How does a small protein hold on to a surface that offers a little of everything? The target here is a HIT family protein from *Ferrovibrio* sp., and the binder is a minibinder of 86 residues. The site mixes greasy side chains with charges of both signs, and part of it is loop, where the chain's own backbone is open to hydrogen bonding. A binder must cover the grease, pair each charge with its opposite, and satisfy that backbone, all in one pose.

Target: MTGLPHDDGCIFCKIVKGEALSFKVYEDDLSFAIMDINPFNHGHTLVLSKGHYTNLHEANEDAVAAVARTAKKIAAAVVDAVPNDGVNIVQANGPGAAQSVQHYHLHILPRRLGDNAKLNWSLTPGDHEIIAKQAADIRARL

Starting binder: GPSEPKYEISPEELQELLKKASEEFIKLYKENGLEPPKDLERDEEKGEYSPWFVEMVKKYYQNFGEDAIPKLKKMAKANIEFEKSR

Predicted complex (target, then binder):
């Protein structure tokens, strides 16, 4: 707990410190899991970094890795515990992705065929020239 | 989609509900040998509860009415069980 970034005004930081109520599911040195109390579907679970990072871009790699490992563990438990036809792992980074809490986390969302989640998008054939250029542009920035 | 509260609560009623919830949950933690979350306590200097606690209690009442406290108590009990199992 000591040595990790912290923000006294962050509700997730308060939850990690035990200063705010939550339905705790899991905790280790770098990660923390709680139930979402405003769930989209039954079993909606959140996996947080223990340290305070605004989003993916600010989080260090150890925090990202810890959250990912915990998400795998928790998702397996959730799909065993709750009726489902699959599961999404969703992360919002920035206002365009509708990030509401400015503390690095991801959502585990149990899904049922025909549910109201708006995560199923249409696929269309891409323009291969544009795709090739975008691929090159991305490679140049790695 | 559109969402509307099932139950309305006045500011005065909300303060009474917050006090009741605070006292019940603090007692529950202490009876189990645990430190209560600090957001359950009213800030002595400001005379206010934390915004998180207020929002949680208000939202639960708006959706569940008189069942709000029992439902939030289940959260406190589940948290206590988790802490005791560590």
């Amino acid at each position: 707990m000591t040595g990790l970034p912290h923000d006294d005004g962050c509700i997730f930081c308060k939850i990690v410190k035990g200063e705010a109520l939550s339905f705790k599911v899991y905790e280790d040195d770098l990660s923390f899991a709680i139930m979402d109390i405003n769930p989209f579907n039954h079993g909606h679970t959140l996996v947080l970094s223990k340290g305070h990072y605004t989003n993916l871009h600010e989080a260090n790699e150890d925090a990202v890795a810890a959250v990912a490992r915990t998400a795998k563990k928790i998702a397996a438990a959730v799909v065993d515990a709750v009726p489902n036809d699959g599961v999404n792992i969703v992360q919002a980074n920035g206002p365009g992705a509708a990030q509401s809490v400015q503390h690095y986390h991801l959502h585990i969302l149990p899904r049922r065929l025909g549910d109201n989640a708006k995560l199923n998008w249409s696929l269309t054939p891409g323009d291969h020239e544009i795709i090739a250029k975008q691929a090159a542009d991305i490679r140049a920035r790695l | 989609g559109p969402s509307e509260p099932k139950y309305e609560i006045s500011p005065e009623e909300l303060q009474e509900l917050l006090k009741k919830a605070s006292e019940e949950f603090i007692k529950l933690y202490k009876e189990n040998g645990l430190e209560p979350p600090k957001d359950l306590e009213r800030d002595e200097e400001k005379g206010e509860y934390s915004p998180w606690f207020v929002e949680m209690v208000k939202k639960y009442y708006q959706n569940f009415g008189e069942d709000a406290i029992p439902k939030l108590k289940k959260m406190a009990k589940a948290n206590i069980e988790f802490e005791k199992s560590r």

The main target residues are I11 and K14 on a helix, G18 to F23 and I37 in loops, K24 just after F23, and V25 to E27 on a strand. Every structure here, and every verdict that binding rises, falls or holds, comes from computation and not from an experiment. The starting binder has no reliably modelled placement on the target. Each design below is compared with the parent, meaning the best design so far.

Is the effect of D39M+W52D on affinity positive, negative, or null? Binder residue 39 lies in a loop and residue 52 on helix 2. With the starting pose unsettled, no old contacts can be trusted for either.

Prediction: Positive, by a large margin, and this design becomes the parent. M39 now shares a backbone-to-backbone hydrogen bond with the target's E19 and covers A20 and L21. D52 rests against I11 and K14 and forms a salt bridge with K14. Probably a greasy side chain suits the first spot and an acid the second, though the pair was tested together.

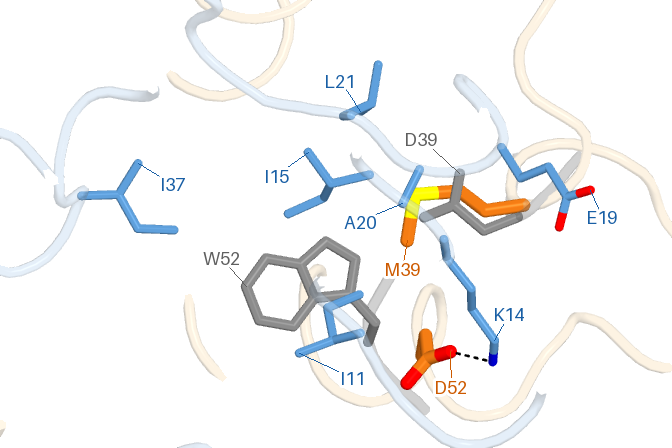
Close-up of D39M+W52D, with the old side chains in gray, the new ones in orange and target residues including I11, K14, E19, A20 and L21 in blue. These views use one predicted model apiece and draw its polar contacts as dashes; the discussion ignores those that don't recur across predictions.

Suppose E83M were introduced into the binder. What would happen to its binding? In the parent, E83 on helix 3 forms a salt bridge with the target's K24.

Prediction: It would weaken greatly, so the parent stays. With M83 the model no longer finds a dependable pose. Methionine carries no charge, so K24 likely loses its partner, and this replacement was made alone.

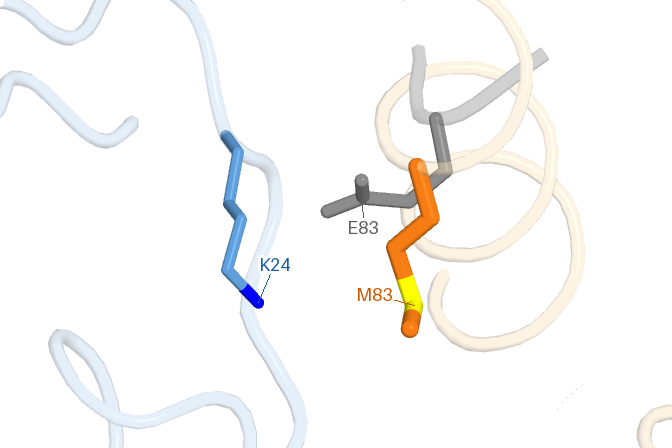
Close-up of E83M beside the target's K24.

If K38W+K74Q+A76V were made, would binding to the target suffer? K38, in the binder's loop, lies against the target's E19. On helix 3, K74 only grazes F23 and A76 only grazes L21.

Prediction: Yes, badly, and the parent is kept. W38 still lies against E19, Q74 still grazes F23, and V76 gains a fuller contact with L21. Elsewhere, though, Y29 leaves L21, P37 leaves E19, and M39 loses its backbone hydrogen bond with E19. The bulk of tryptophan may disturb the loop, but the three replacements cannot be told apart.

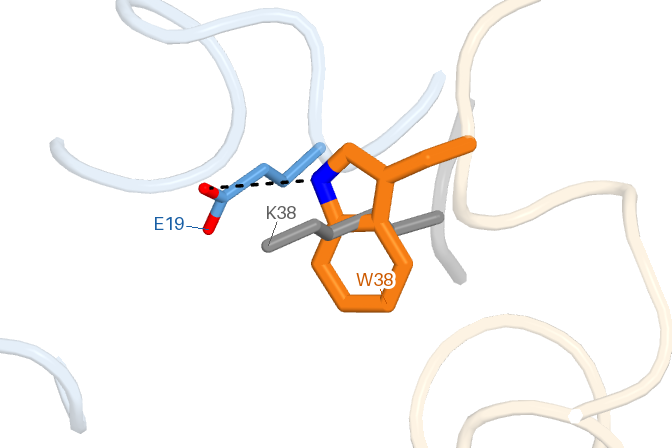
Close-up of K38W beside the target's E19.

We are deciding which designs to keep, so should the M39Y+L40F+K74N variant bind worse than the parent? M39 holds the backbone hydrogen bond with the target's E19 and covers A20 and L21. Its neighbor L40 grazes L21, and K74 grazes F23.

Prediction: Yes, worse, and the parent stays. Y39 reaches G18, E19 and A20, F40 covers L21, and N74 meets F23, yet the backbone hydrogen bond is gone. Y29, P37 and K38 also lose contacts, while D52 ends up near E19, acid beside acid. The larger aromatic side chains probably gain surface at the cost of the loop's fit.

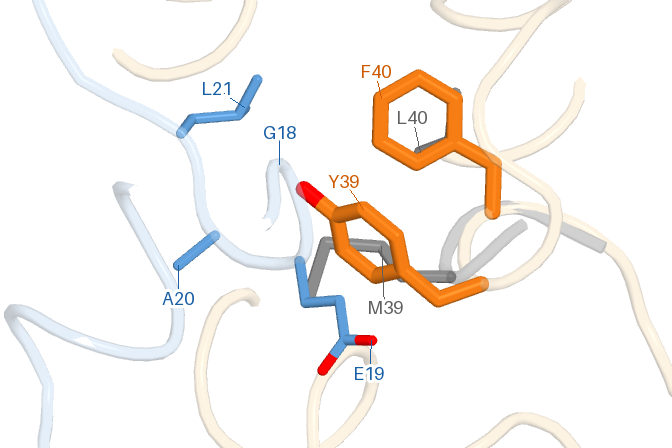
Close-up of M39Y+L40F near the target's G18, E19, A20 and L21, with the old binder laid onto the new pose.

Is the effect of P2L+E55A on affinity positive, negative, or null? P2 sits in the binder's leading loop and E55 on helix 2. Neither has a lasting contact with the target.

Prediction: Null, so the parent is unchanged. L2 and A55 make no lasting contact either, which fits positions that lie away from the interface.

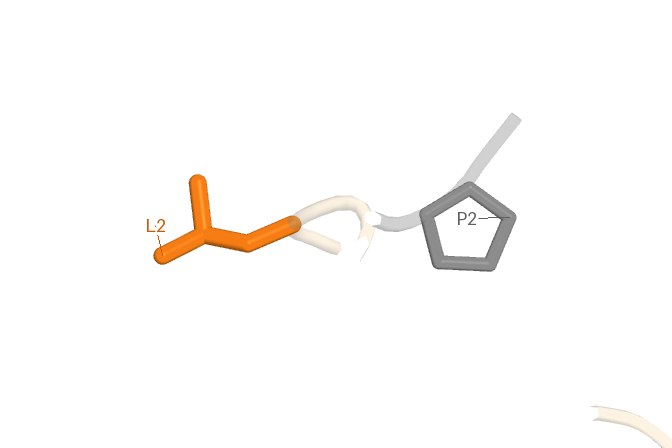
Close-up of P2L, with the old binder laid onto the new pose and no target residue near enough to draw.

Suppose M39N were introduced into the binder, alone. What would happen to its binding? M39 still holds the backbone hydrogen bond with the target's E19 and covers A20 and L21.

Prediction: It would weaken greatly, and the parent stays. No trustworthy pose remains. Asparagine is shorter and polar, so it likely offers A20 and L21 little of what methionine gave them.

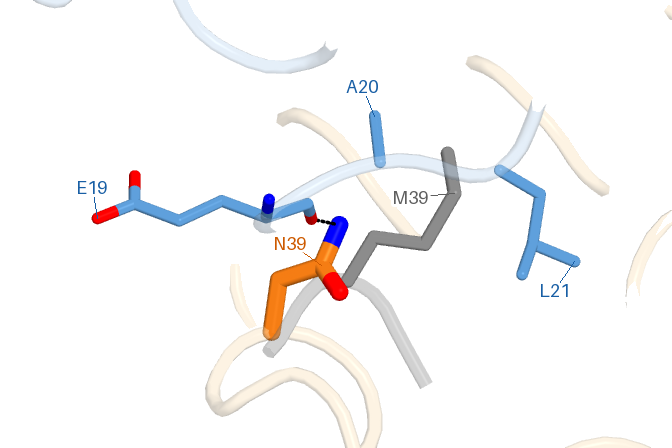
Close-up of M39N near the target's E19, A20 and L21.

If D52W+K74A+R86K were made, would binding to the target suffer? D52 touches the target's I11 and K14 and forms a salt bridge with K14. K74 grazes F23. R86, in the closing loop, forms a salt bridge with E27 but sits near K24, a like charge.

Prediction: Yes, severely, and the parent is kept. W52 touches G9, I11 and K14, so it gains surface but cannot pair with the lysine's charge. A74 still grazes F23, and K86 keeps the salt bridge with E27. The lost salt bridge at 52 is the likeliest cause, though not an isolated one.

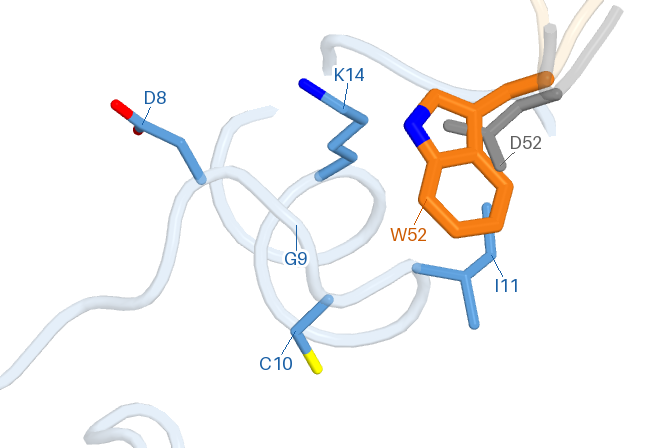
Close-up of D52W near the target's G9, I11 and K14.

Should the P2L+Y29F+K59Q variant bind the target worse than the parent? Y29, on helix 1, lies against the target's L21. P2 and K59, the latter on helix 2, have no lasting contact.

Prediction: No, it should bind better, and it becomes the new parent. F29 still covers L21, while L2 and Q59 remain without contacts. Elsewhere, N79 gains a side-chain hydrogen bond to the backbone of S22, and D52 no longer packs against K14. Losing a hydroxyl beside a greasy leucine may help, but the contacts do not show which replacement matters.

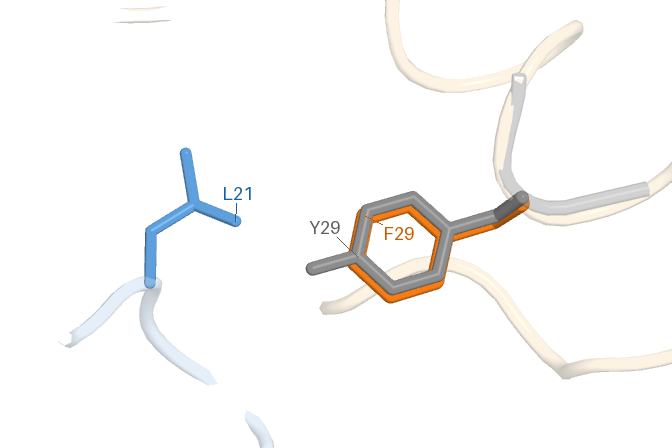
Close-up of Y29F beside the target's L21.

Is the effect of L40M+Q59L on affinity positive, negative, or null? In the new parent L40 covers the target's L21, and Q59 touches nothing lasting.

Prediction: Negative, and strongly so; the parent stays. M40 still covers L21 and L59 still has no contact. Around them, M39 leaves L21 for E19, P37 leaves A20, and K38 loses a backbone hydrogen bond with E19, while D52 gains packing on K14 and M56 on L21. The loop seems to have shifted, but these contacts do not fully explain so large a drop.

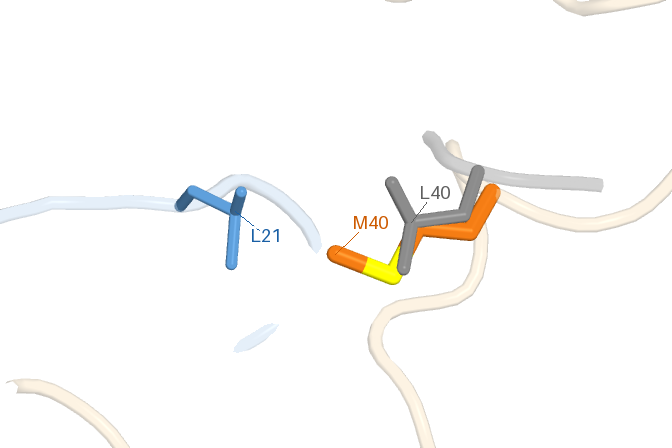
Close-up of L40M beside the target's L21.

Suppose D52L+M75L+F82M were introduced into the binder. What would happen to its binding? D52 touches the target's I11 and forms the salt bridge with K14. On helix 3, M75 fills in against L21, S22, F23 and I37, and F82 lies along K24, V25, Y26 and E27.

Prediction: It would weaken greatly, and the parent stays. None of the three new residues has a dependable placement. Leucine at 52 cannot answer K14's charge, which probably contributes, but the share of each replacement is unknown.

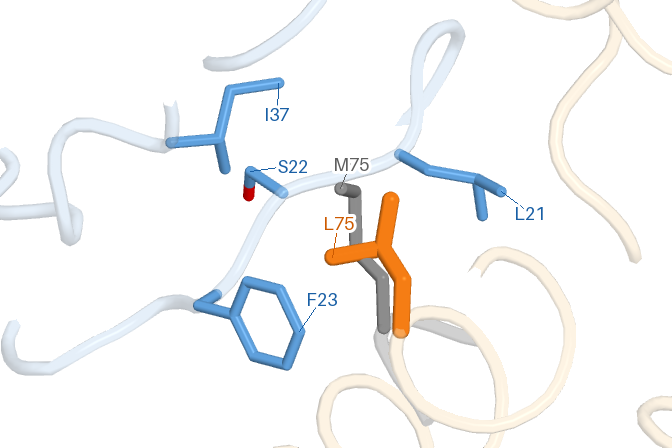
Close-up of M75L near the target's L21, S22, F23 and I37.

If M39S+Y60L were made, would binding to the target suffer? M39 has its backbone hydrogen bond with the target's E19 and its cover over A20 and L21. Y60, on helix 2, lies against I37.

Prediction: Yes, severely, so the parent is kept. The binder settles in a different pose, where S39 only brushes F23 and L60 has no lasting contact. Serine is small and polar, likely a poor stand-in for methionine, though the change at 60 may share the blame.

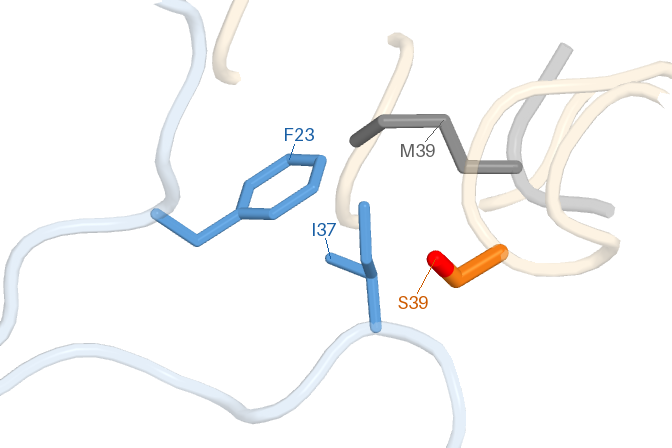
Close-up of M39S near the target's F23 and I37, with the old binder laid onto the new pose.

Should the P37S+M39V variant bind worse than the parent? P37 lies against the target's E19 and A20, two places before M39 with its backbone hydrogen bond to E19 and its packing on A20 and L21.

Prediction: Yes, far worse, and the parent stays. Neither new residue can be placed with confidence. Valine is greasy but shorter than methionine, so it may reach less of the surface; the loss of the proline could matter equally.

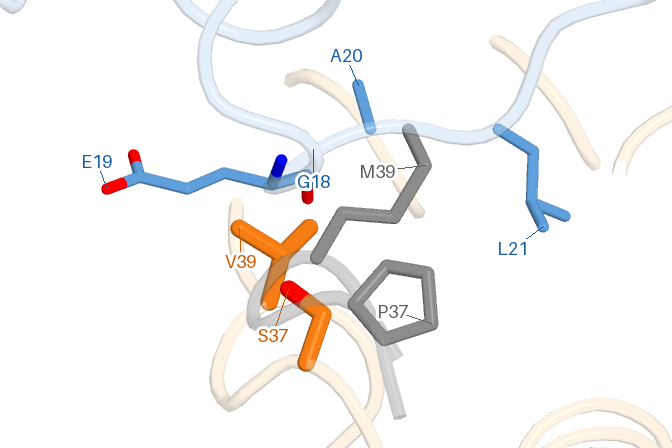
Close-up of P37S+M39V near the target's G18, E19, A20 and L21, with the variant laid onto the earlier design's pose.

Is the effect of D52Y+M75F on affinity positive, negative, or null? D52 touches the target's I11 and pairs with K14, while M75 touches L21, S22, F23 and I37.

Prediction: Negative, by a large margin, and the parent is kept. Both contact sets vanish along with a reliable pose. Tyrosine brings no negative charge to K14, and the rigid ring of phenylalanine may fit less easily than flexible methionine, but the two are not separated.

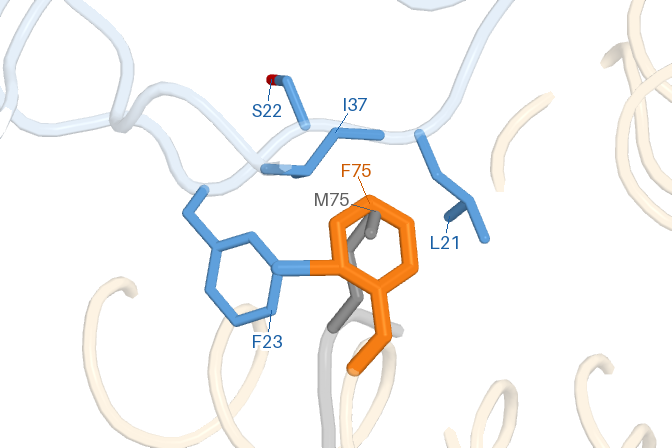
Close-up of M75F near the target's L21, S22, F23 and I37.

Suppose A78S were introduced into the binder, alone. What would happen to its binding? A78, on helix 3, lies against the target's F23.

Prediction: It would improve, and this design becomes the parent. S78 lies against F23 just as alanine did. The listed contacts do not explain the gain; they show only that a small side chain still fits here.

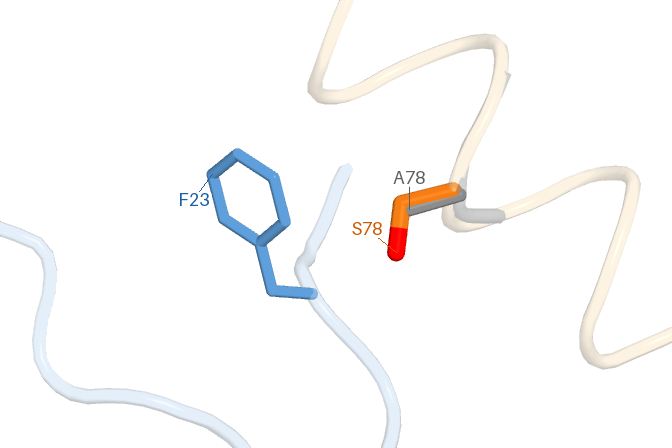
Close-up of A78S beside the target's F23.

If E8K+K74V were made, would binding to the target suffer? E8, in the leading loop, has no lasting contact, and K74 grazes the target's F23.

Prediction: No, it would hold steady, and the parent stays. K8 still touches nothing lasting. V74 now packs against F23, a sensible pairing of greasy groups, yet that contact seems to add little overall.

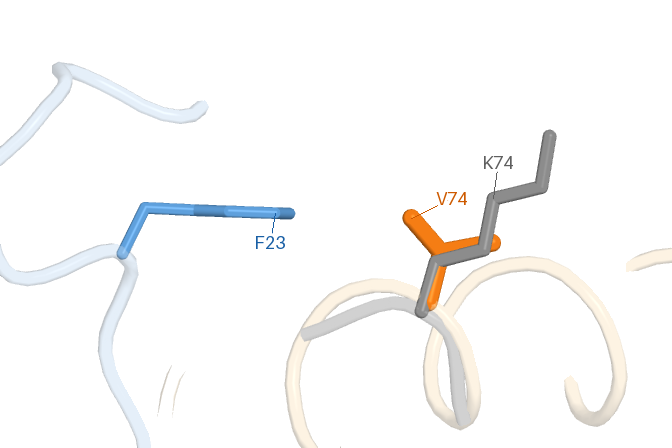
Close-up of K74V beside the target's F23.

Should the P37L+F82M+E83A variant bind the target worse than the parent? P37 lies against the target's E19 and A20, F82 against K24, V25 and Y26, and E83 forms its salt bridge with K24.

Prediction: Yes, far worse, and the parent is kept. L37 touches more, reaching G18, E19, A20 and L21. But M82 keeps only K24, A83 touches nothing lasting, F29 leaves L21, and R86 loses its salt bridge with E27. Losing the acid at 83 probably hurts, as E83M did alone; the other two shares stay open.

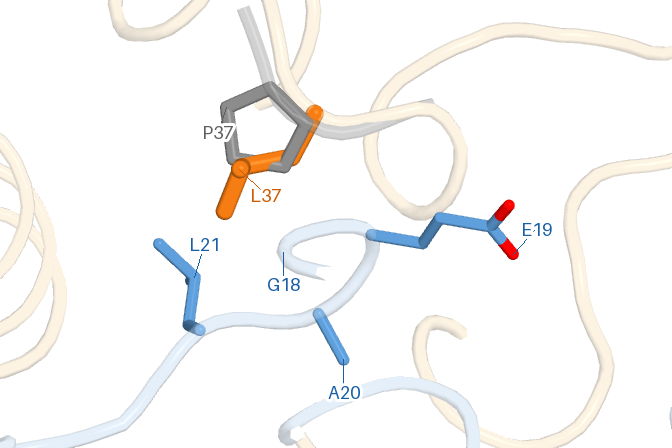
Close-up of P37L near the target's G18, E19, A20 and L21.

The best design overall is therefore the A78S variant, which carries P2L, Y29F, D39M, W52D, K59Q and A78S relative to the start. It is predicted to bind far better than the starting binder, with a confidently modelled interface.

Final binder: GLSEPKYEISPEELQELLKKASEEFIKLFKENGLEPPKMLERDEEKGEYSPDFVEMVKQYYQNFGEDAIPKLKKMAKSNIEFEKSR

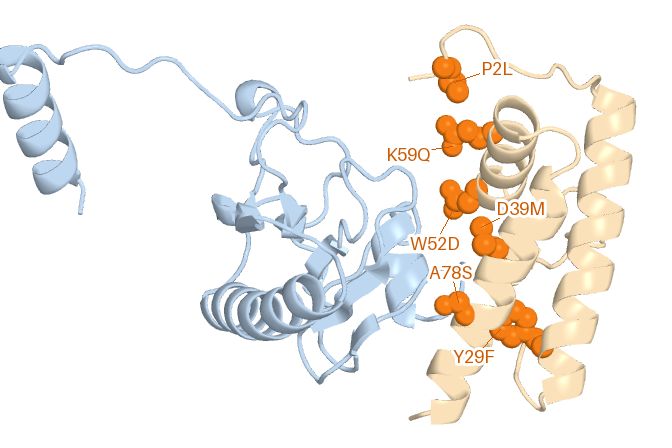
The whole final complex, with the target in pale blue, the binder in pale orange and the side chains that differ from the start as orange spheres.

What does this target want from a binder? The predictions favor acids facing its lysines. E83 opposite K24 has the clearest support, since E83M alone is costly. D52 opposite K14 looks similar: tryptophan, leucine and tyrosine there all go with large losses, though always in company. In the binder's loop, the predictions favor methionine at 39, long and greasy over A20 and L21, with its backbone bonded to E19. Asparagine alone fails there, and tyrosine, serine and valine fail in combinations. P37 and L40 are best left as they are, with the same caution about shared blame.

On helix 3, M75 and F82 cover the greasy stretch from L21 to Y26, and designs that replace them fare badly, though never through one change alone. Position 78 wants something small, with serine favored over alanine. F29 suits L21, and position 74 tolerates valine. What to avoid is trading a charge pair for surface, or crowding the loop with bulk: several designs gain contacts and are still predicted to bind worse.